The target is a nitrate reductase from Martelella, or possibly a single domain of it. Its binding site combines helices, strands and loops. The binder is a nanobody with three binding loops, CDR1 to CDR3, numbered sequentially along the chain rather than by an antibody scheme.

Target sequence: MSHSFINPLAPRGHNIVNAASSIKEWTRAALSLDDSDIVSVNELACHLPGCPPKEAVILVMSGSGSVRKISIHKAIVDVRACDLCAALEVSQP

Starting nanobody: QVQLQESGGGLVQAGGSLRLSCAVSGISLTRIVTYWYRQAPGKQRELVAIITKHGGTDYADSAKGRFTISRDNTKNTVYLQMDNLKPEDTAVYYCNARKYFDTYWGQGTQVTVSS

Modelled complex:
């Protein structure tokens, strides 16, 4: 199976499923993931004052059982590949 | 131990070209994703180009059409060909490699474009 890099500026559908699939592919490429690694993309909404209204949460579950989280303060449909790269710099301890 | 060493920077006139190299030791290019970043004085570091472990490439809007990322797996070296250089391309250019959540940085190479 080919793991090609997806152009983040290409037109995509307006539904959350297509956007989530793109984020999964970008994540696999950006982190050099293997087929045994699992990527989950979910969107959280917050209505509290001062809270970001939407958050895309990416979970990366390695074949060894470890779980890592990447958080992007955008709705899934608005996430670009550059947002992922920026979030990876911040999440590094 | 993974190490990255950039080279090929220098002074060039606007409209000119440079080729940057990033020599990687301690890990194969086919197991990592490699990035070129740049940082101009007083600005935040910005992504320029990406090459995936399978050889797929992508570019920031500022680099599209002028810059080309490539690699030579036998030399374990990543390149950034920069054409039609402009004064706003003046920056320290950094090579960055990522394997899973582990990241490695080179020390950077200065590119200066005079008008």
């Amino acid at each position: 199976m080919s793991h090609s890099f997806i152009n983040p500026l290409a037109p995509r559908g307006h539904n959350i499923v297509n956007a989530a699939s793109s984020i999964k592919e970008w994540t696999r490429a950006a982190l050099s993931l293997d087929d045994s690694d699992i990527v989950s993309v979910n969107e959280l909404a917050c209505h509290l004052p001062g809270c970001p209204p939407k958050e895309a949460v990416i979970l990366v579950m390695s074949g060894s059982g470890s779980v890592r989280k990447i958080s992007i303060h955008k709705a899934i449909v608005d996430v670009r590949a550059c947002d992922l790269c920026a979030a990876l710099e911040v999440s590094q301890p | 131990q993974v190490q990255l060493q950039e080279s090929g920077g220098g002074l060039v006139q606007a409209g000119g070209s440079l080729r940057l190299s990033c020599a990687v030791s301690g890990i194969s290019l086919t197991r990592i994703v490699t990035y070129w970043y740049r940082q101009a004085p007083g600005k935040q570091r910005e992504l320029v180009a990406i090459i995936t472990k399978h050889g797929g490439t992508d570019y920031a809007d500022s680099a599209k059409g002028r810059f080309t990322i490539s690699r030579d797996n036998t030399k374990n070296t990543v390149y950034l060909q920069m054409d039609n250089l402009k004064p706003e391309d003046t920056a320290v250019y950094y090579c960055n490699a990522r394997k899973y959540f582990d990241t490695y940085w080179g020390q950077g190479t200065q590119v200066t474009v005079s008008s």

All structures and binding effects here are computed, and none has been tested in the laboratory. Each variant carries mutations in the nanobody and is compared with the baseline, the best design so far.

Problem: What does p.Thr103Val do in CDR3?

Solution: It is predicted to be neutral, and the baseline stays. Neither side chain holds a steady target contact, so trading a hydroxyl for a methyl probably matters little. Binder Arg98 stops packing on target Leu88, at no evident cost.

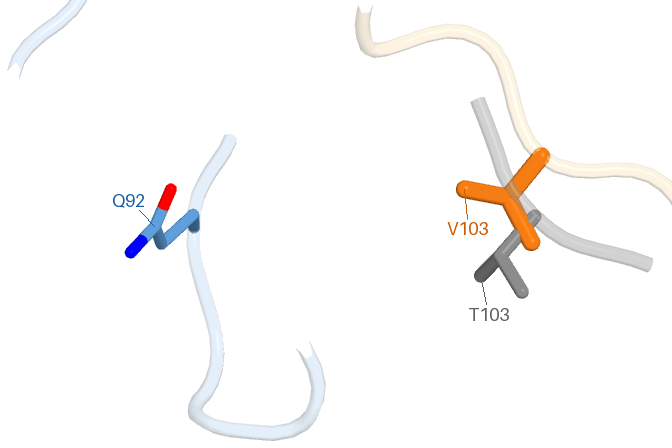
p.Thr103Val near target Gln92, with the old side chain in gray, the new one in orange and target residues in blue. Each close-up shows one of several predicted models, with close polar atoms joined by dashes; only those that persist from model to model count as bonds in the text.

Problem: How does p.His54Tyr in CDR2 fare with p.Tyr100Gly in CDR3?

Solution: Little change in affinity is expected, and neither mutation is kept. Binder position 54 makes no steady contact either way. Glycine gives up the tyrosine's packing on target Leu33, Val60, Ser62 and Arg68 and its hydrogen bond to Ser66, but keeps the backbone hydrogen bond with Leu31. Other contacts rearrange around target Ser32, without clearly explaining why losing the ring is tolerated.

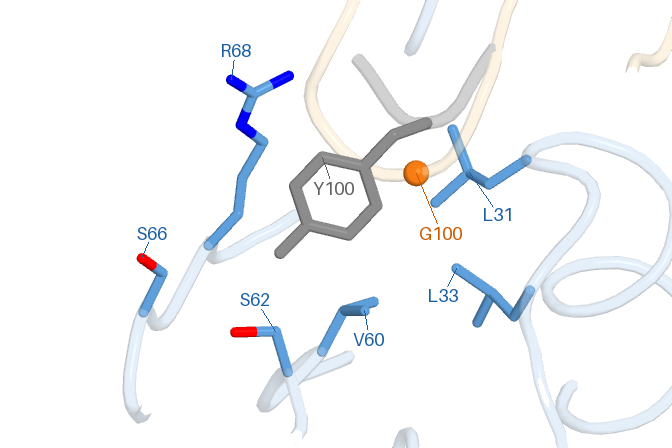
p.Tyr100Gly with target Leu31, Leu33, Val60, Ser62, Ser66 and Arg68.

Problem: What follows from p.Ile32Thr in CDR1 plus p.Phe101Tyr in CDR3?

Solution: The pair is predicted to be deleterious and is dropped. In the baseline, binder Ile32 grazes target Ser32, while Phe101 packs on target Leu31, Val60, Arg68, Ile70 and Leu88. The variant has no reliable modeled placement. An added hydroxyl may suit that largely hydrophobic patch poorly, but either mutation could be responsible.

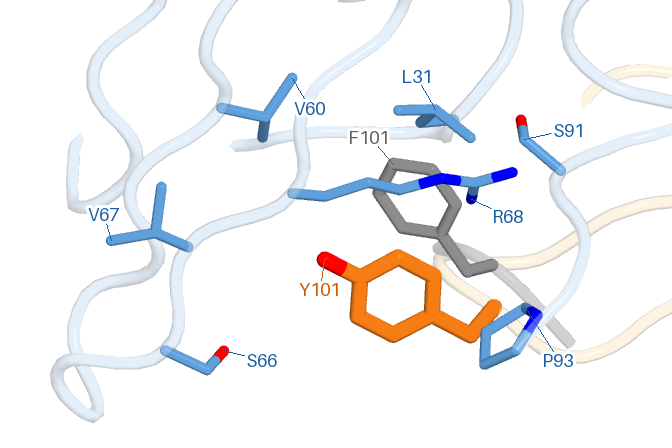
p.Phe101Tyr with target Leu31, Val60, Arg68 and nearby residues.

Problem: How does p.Lys53Leu in CDR2 affect binding?

Solution: It is expected to reduce affinity, so lysine stays. Binder Lys53 forms a salt bridge with target Asp34, hydrogen bonds to the backbone of Ser32 and Leu33, and packs on Ser32. Leucine's side chain offers neither charge nor hydrogen bonds, which may be why the variant cannot be placed with confidence.

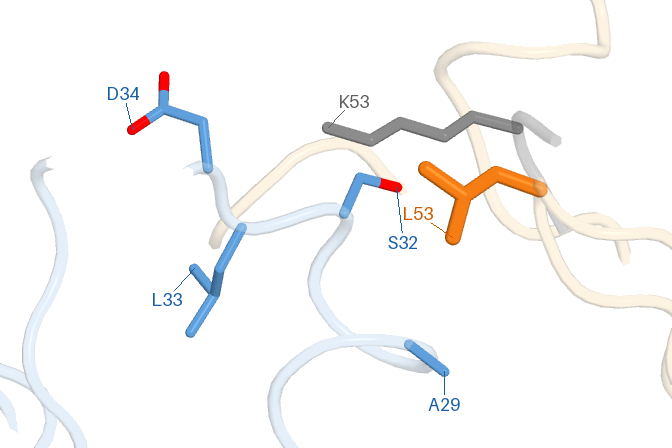
p.Lys53Leu with target Ala29, Ser32, Leu33 and Asp34.

Problem: What happens with p.Val33Ala in CDR1?

Solution: This mutation is predicted to be beneficial and joins the baseline. Alanine loses valine's packing on target Ala30 but retains the backbone hydrogen bond to Ser32. A smaller side chain may let the loop settle more comfortably, although no new contact accounts for the gain.

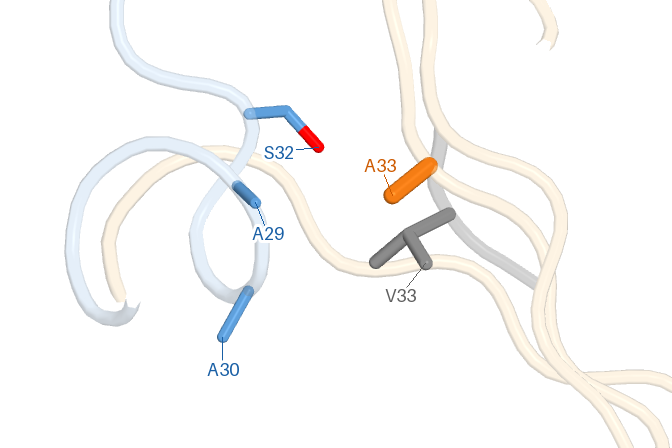
p.Val33Ala with target Ala29, Ala30 and Ser32.

Problem: What comes of combining p.His54Asp in CDR2 with p.Thr103Gln in CDR3?

Solution: Together they are expected to enhance affinity, and both are carried forward. Binder position 54 still lacks a steady contact, and Gln103 only brushes target Gln92, as threonine does in this baseline. The contacts leave the improvement unexplained.

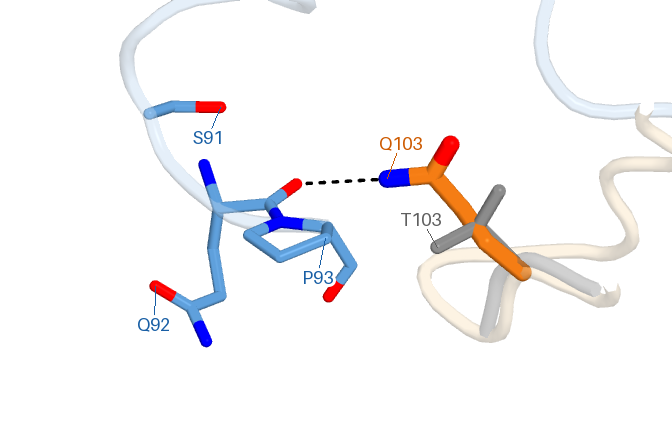
p.Thr103Gln with target Ser91, Gln92 and Pro93.

Problem: What is the effect of p.Ile32Met in CDR1?

Solution: Reduced affinity is expected, and the baseline stands. Both side chains scarcely reach target Ser32, yet binder Tyr100 loses its hydrogen bond to the backbone of target Ser66. The effect may be indirect, with flexible methionine supporting the loops differently.

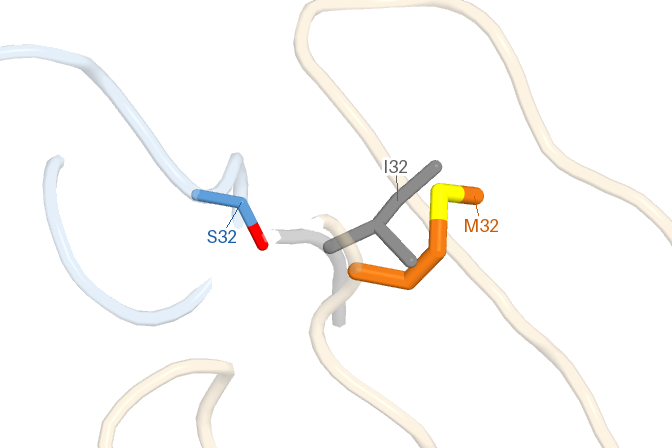
p.Ile32Met beside target Ser32.

Problem: How do p.Asp58Tyr in CDR2 and p.Tyr100Phe in CDR3 perform together?

Solution: The variant is predicted to be beneficial and becomes the baseline. Binder Asp58 has no steady contact at this stage, whereas tyrosine lightly touches target Ala81, Cys82 and Cys85. Binder Phe100 sheds the tyrosine's hydrogen bonds to target Val60 and Ser66, but preserves the backbone bond with Leu31 and packing on Val60, Ser62, Ser66 and Arg68. The hydroxyl appears dispensable, though neither mutation can be credited alone.

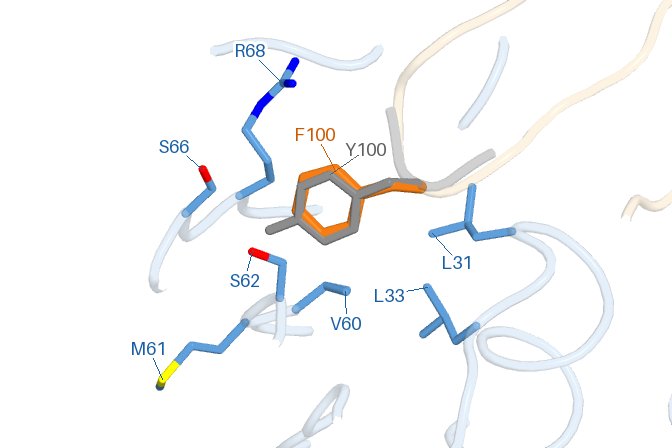
p.Tyr100Phe with target Leu31, Val60, Ser62, Ser66 and Arg68.

Problem: What does p.Ile32Thr in CDR1 do on its own?

Solution: It is predicted to be deleterious and is set aside. Threonine, like isoleucine, only skims target Ser32, and binder Arg45 even gains a salt bridge with target Glu89. These contacts do not explain the decline.

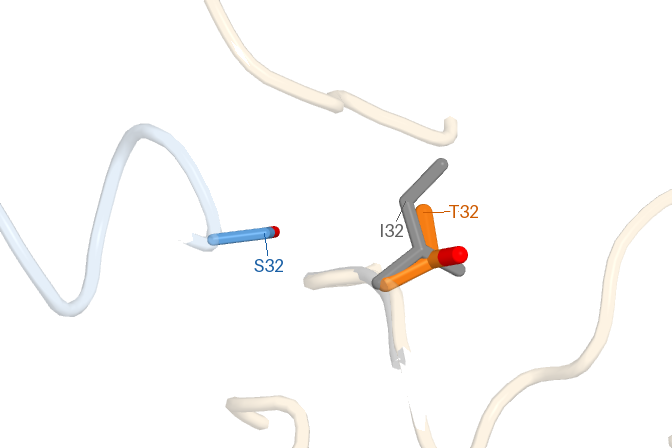
p.Ile32Thr beside target Ser32.

Problem: What results from p.Ile32Pro and p.Tyr35Phe, both in CDR1?

Solution: The pair is expected to reduce affinity and is not retained. Proline stays at the fringe of target Ser32. Lacking a hydroxyl, binder Phe35 loses the hydrogen bond to the backbone of target Ala30 and only grazes Ala30 and Leu88. Despite some new packing elsewhere, hydrogen bonds from binder Tyr37 to target Glu89 and binder Lys53 to target Leu33 also vanish. The missing hydroxyl or proline's constrained backbone could be responsible.

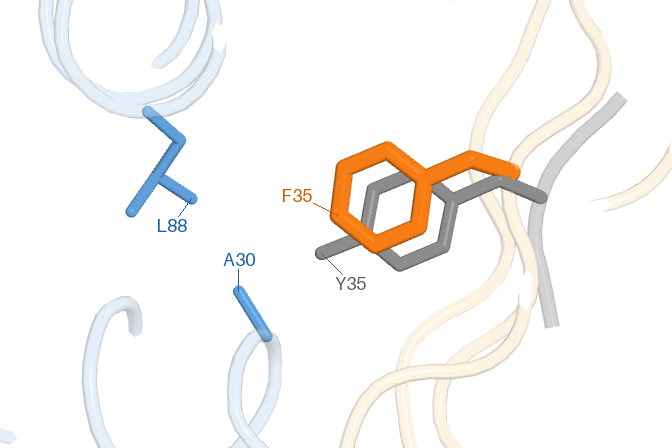
p.Tyr35Phe with target Ala30 and Leu88.

Problem: How do p.Ala33Val and p.Thr34Val in CDR1 fare alongside p.Thr57Ile and p.Tyr58Asp in CDR2?

Solution: This set is predicted to be strongly deleterious, leaving the baseline unchanged. Binder Val33 keeps its backbone bond to target Ser32, and positions 34 and 57 make no steady contact before or after. The nanobody shifts, with its Asp58 lying against target Phe5 instead of the Cys85 helix, and its Leu47 losing Cys85 as well. Reversing two previously adopted mutations plausibly contributes.

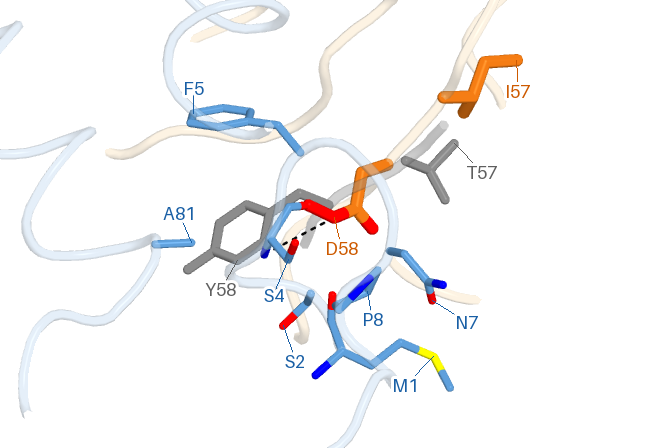
p.Tyr58Asp and p.Thr57Ile with target Phe5, Ala81 and nearby residues.

Problem: What do p.Leu29Ile in CDR1 and p.Thr52Met in CDR2 change?

Solution: They are predicted to be neutral and are not adopted here. Binder position 29 has no steady contact in either form. Where threonine packs on target Ala29, the longer methionine also reaches Trp26 and Ala30. Binder Ile50 gains Trp26 and Ala33 gains Ala30, so broader packing need not improve the prediction.

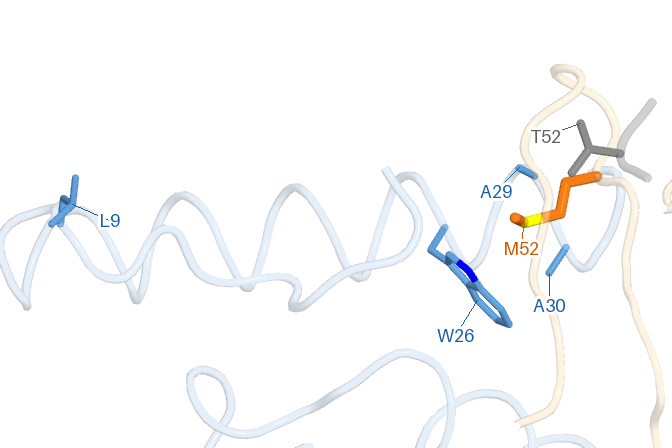
p.Thr52Met with target Leu9, Trp26, Ala29 and Ala30.

Problem: What is the consequence of p.Phe100Met in CDR3?

Solution: It is expected to reduce affinity sharply, and phenylalanine stays. Methionine keeps the backbone bond with target Leu31 and gains one to Arg68, but its packing moves from Ser66 and Arg68 toward Leu33 and Met61. Binder Phe101 slips off target Leu31 and Val60, and binder Arg98 loses a salt bridge with target Glu89. Since glycine is tolerated in an earlier pairing, this loop rearrangement may matter more than the missing ring itself.

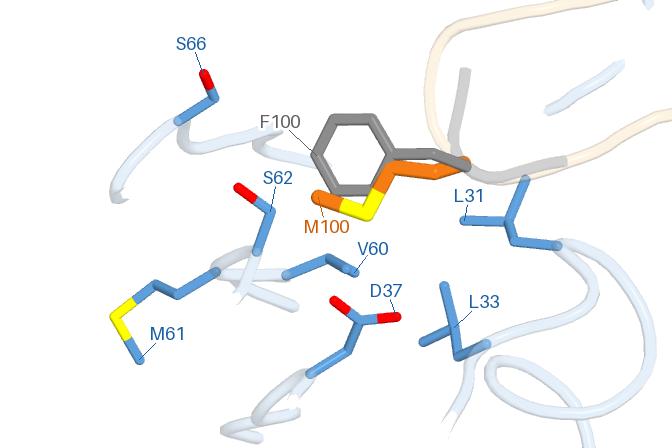
p.Phe100Met with target Leu31, Leu33, Val60, Met61, Ser62 and Ser66.

Problem: What happens when p.Tyr35Thr in CDR1 accompanies p.Ile50Trp in CDR2?

Solution: A large reduction in affinity is expected, and both are discarded. Short Thr35 loses the tyrosine's packing and hydrogen bond at target Ala30. Binder Ile50 only brushes target Cys85, while bulky tryptophan packs on Ala29 and Ala30. The nanobody shifts and its Tyr37 loses target Glu89, suggesting that the new ring cannot stand in for the lost tyrosine.

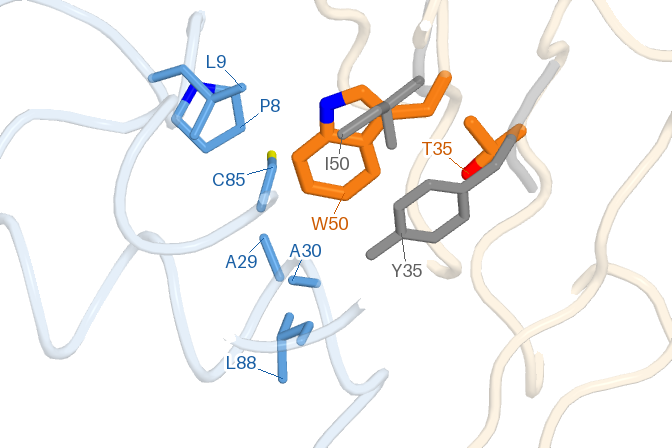
p.Ile50Trp and p.Tyr35Thr with target Ala29, Ala30, Cys85 and Leu88.

Problem: What do p.Leu29Ile, p.Thr30Ser and p.Ile32Thr in CDR1 do with p.Thr52Met in CDR2?

Solution: The combination is expected to enhance affinity and becomes the baseline. Binder positions 29 and 30 make no steady contact, and position 32 still grazes target Ser32. Met52 again extends the packing from target Ala29 to Trp26 and Ala30, and binder Lys53 gains a backbone hydrogen bond with Ala29. With p.Ile32Thr predicted to be deleterious alone, and p.Leu29Ile plus p.Thr52Met neutral, the gain may come from p.Thr30Ser or from the mutations acting together.

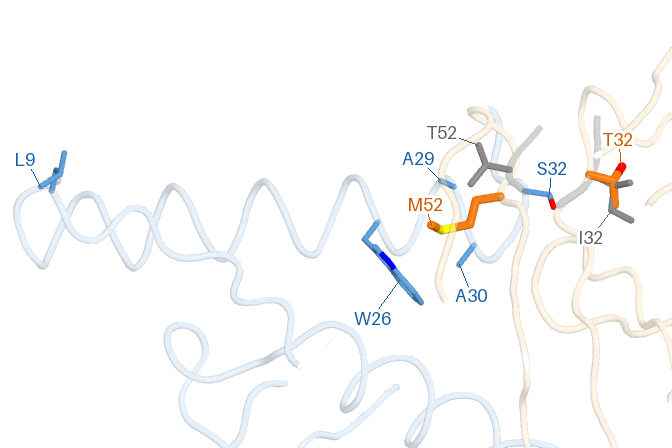
p.Thr52Met and p.Ile32Thr with target Trp26, Ala29, Ala30 and Ser32.

Problem: How does p.Tyr35Thr in CDR1 fare with p.Tyr58Asn in CDR2?

Solution: The pair is predicted to be strongly deleterious, so the baseline holds. Threonine again forfeits the hydrogen bond to target Ala30. Binder Tyr58 packs on target Ala81, Cys82 and Cys85, but the smaller asparagine reaches only Cys85. Binder Ile50 and Met52 also lose target Trp26, suggesting that one or both tyrosines support neighboring contacts.

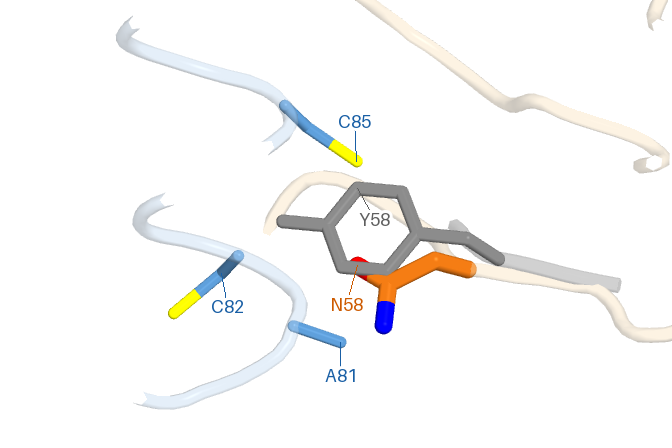
p.Tyr58Asn with target Ala81, Cys82 and Cys85.

The best design overall carries p.Leu29Ile, p.Thr30Ser, p.Ile32Thr, p.Val33Ala, p.Thr52Met, p.His54Asp, p.Asp58Tyr, p.Tyr100Phe and p.Thr103Gln. Its interface is modeled with confidence, and it is predicted to bind far better than the starting nanobody.

Final nanobody: QVQLQESGGGLVQAGGSLRLSCAVSGISISRTATYWYRQAPGKQRELVAIIMKDGGTYYADSAKGRFTISRDNTKNTVYLQMDNLKPEDTAVYYCNARKFFDQYWGQGTQVTVSS

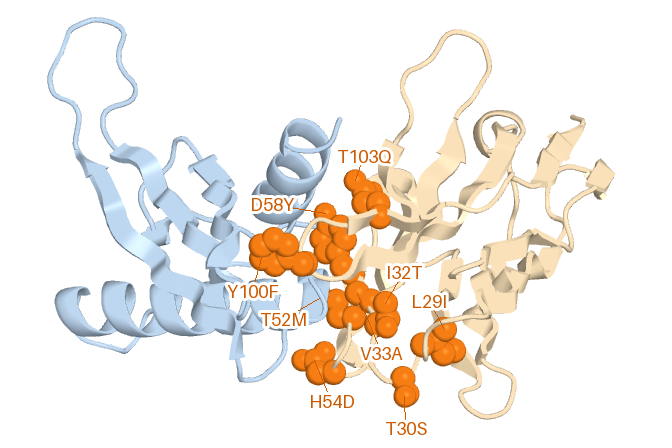
The final complex, with the target in pale blue, the binder in pale orange and side chains that differ from the start as orange spheres.

For this target, the predictions favor hydrophobic packing beside hydrogen bonds to exposed backbone. Binder Phe100 and Phe101 cover the strand surface around target Val60 and Arg68, while binder residues 33, 53 and 98 to 100 hydrogen bond to target residues 31 to 33. Small alanine suits binder position 33, lysine suits 53, and tyrosine at 35 reaches the backbone of target Ala30. Within the combinations tried, the models also favor Met52 against target Trp26, Ala29 and Ala30, and Tyr58 against Ala81, Cys82 and Cys85. Framework Tyr37 and Leu47 add packing on target Glu89 and Cys85.

The predictions argue against leucine at binder position 53, methionine at 100 and isolated changes at 32. Replacing Tyr35 or Phe101, enlarging Ile50 and shrinking Tyr58 also look unfavorable, although each is seen only alongside other mutations.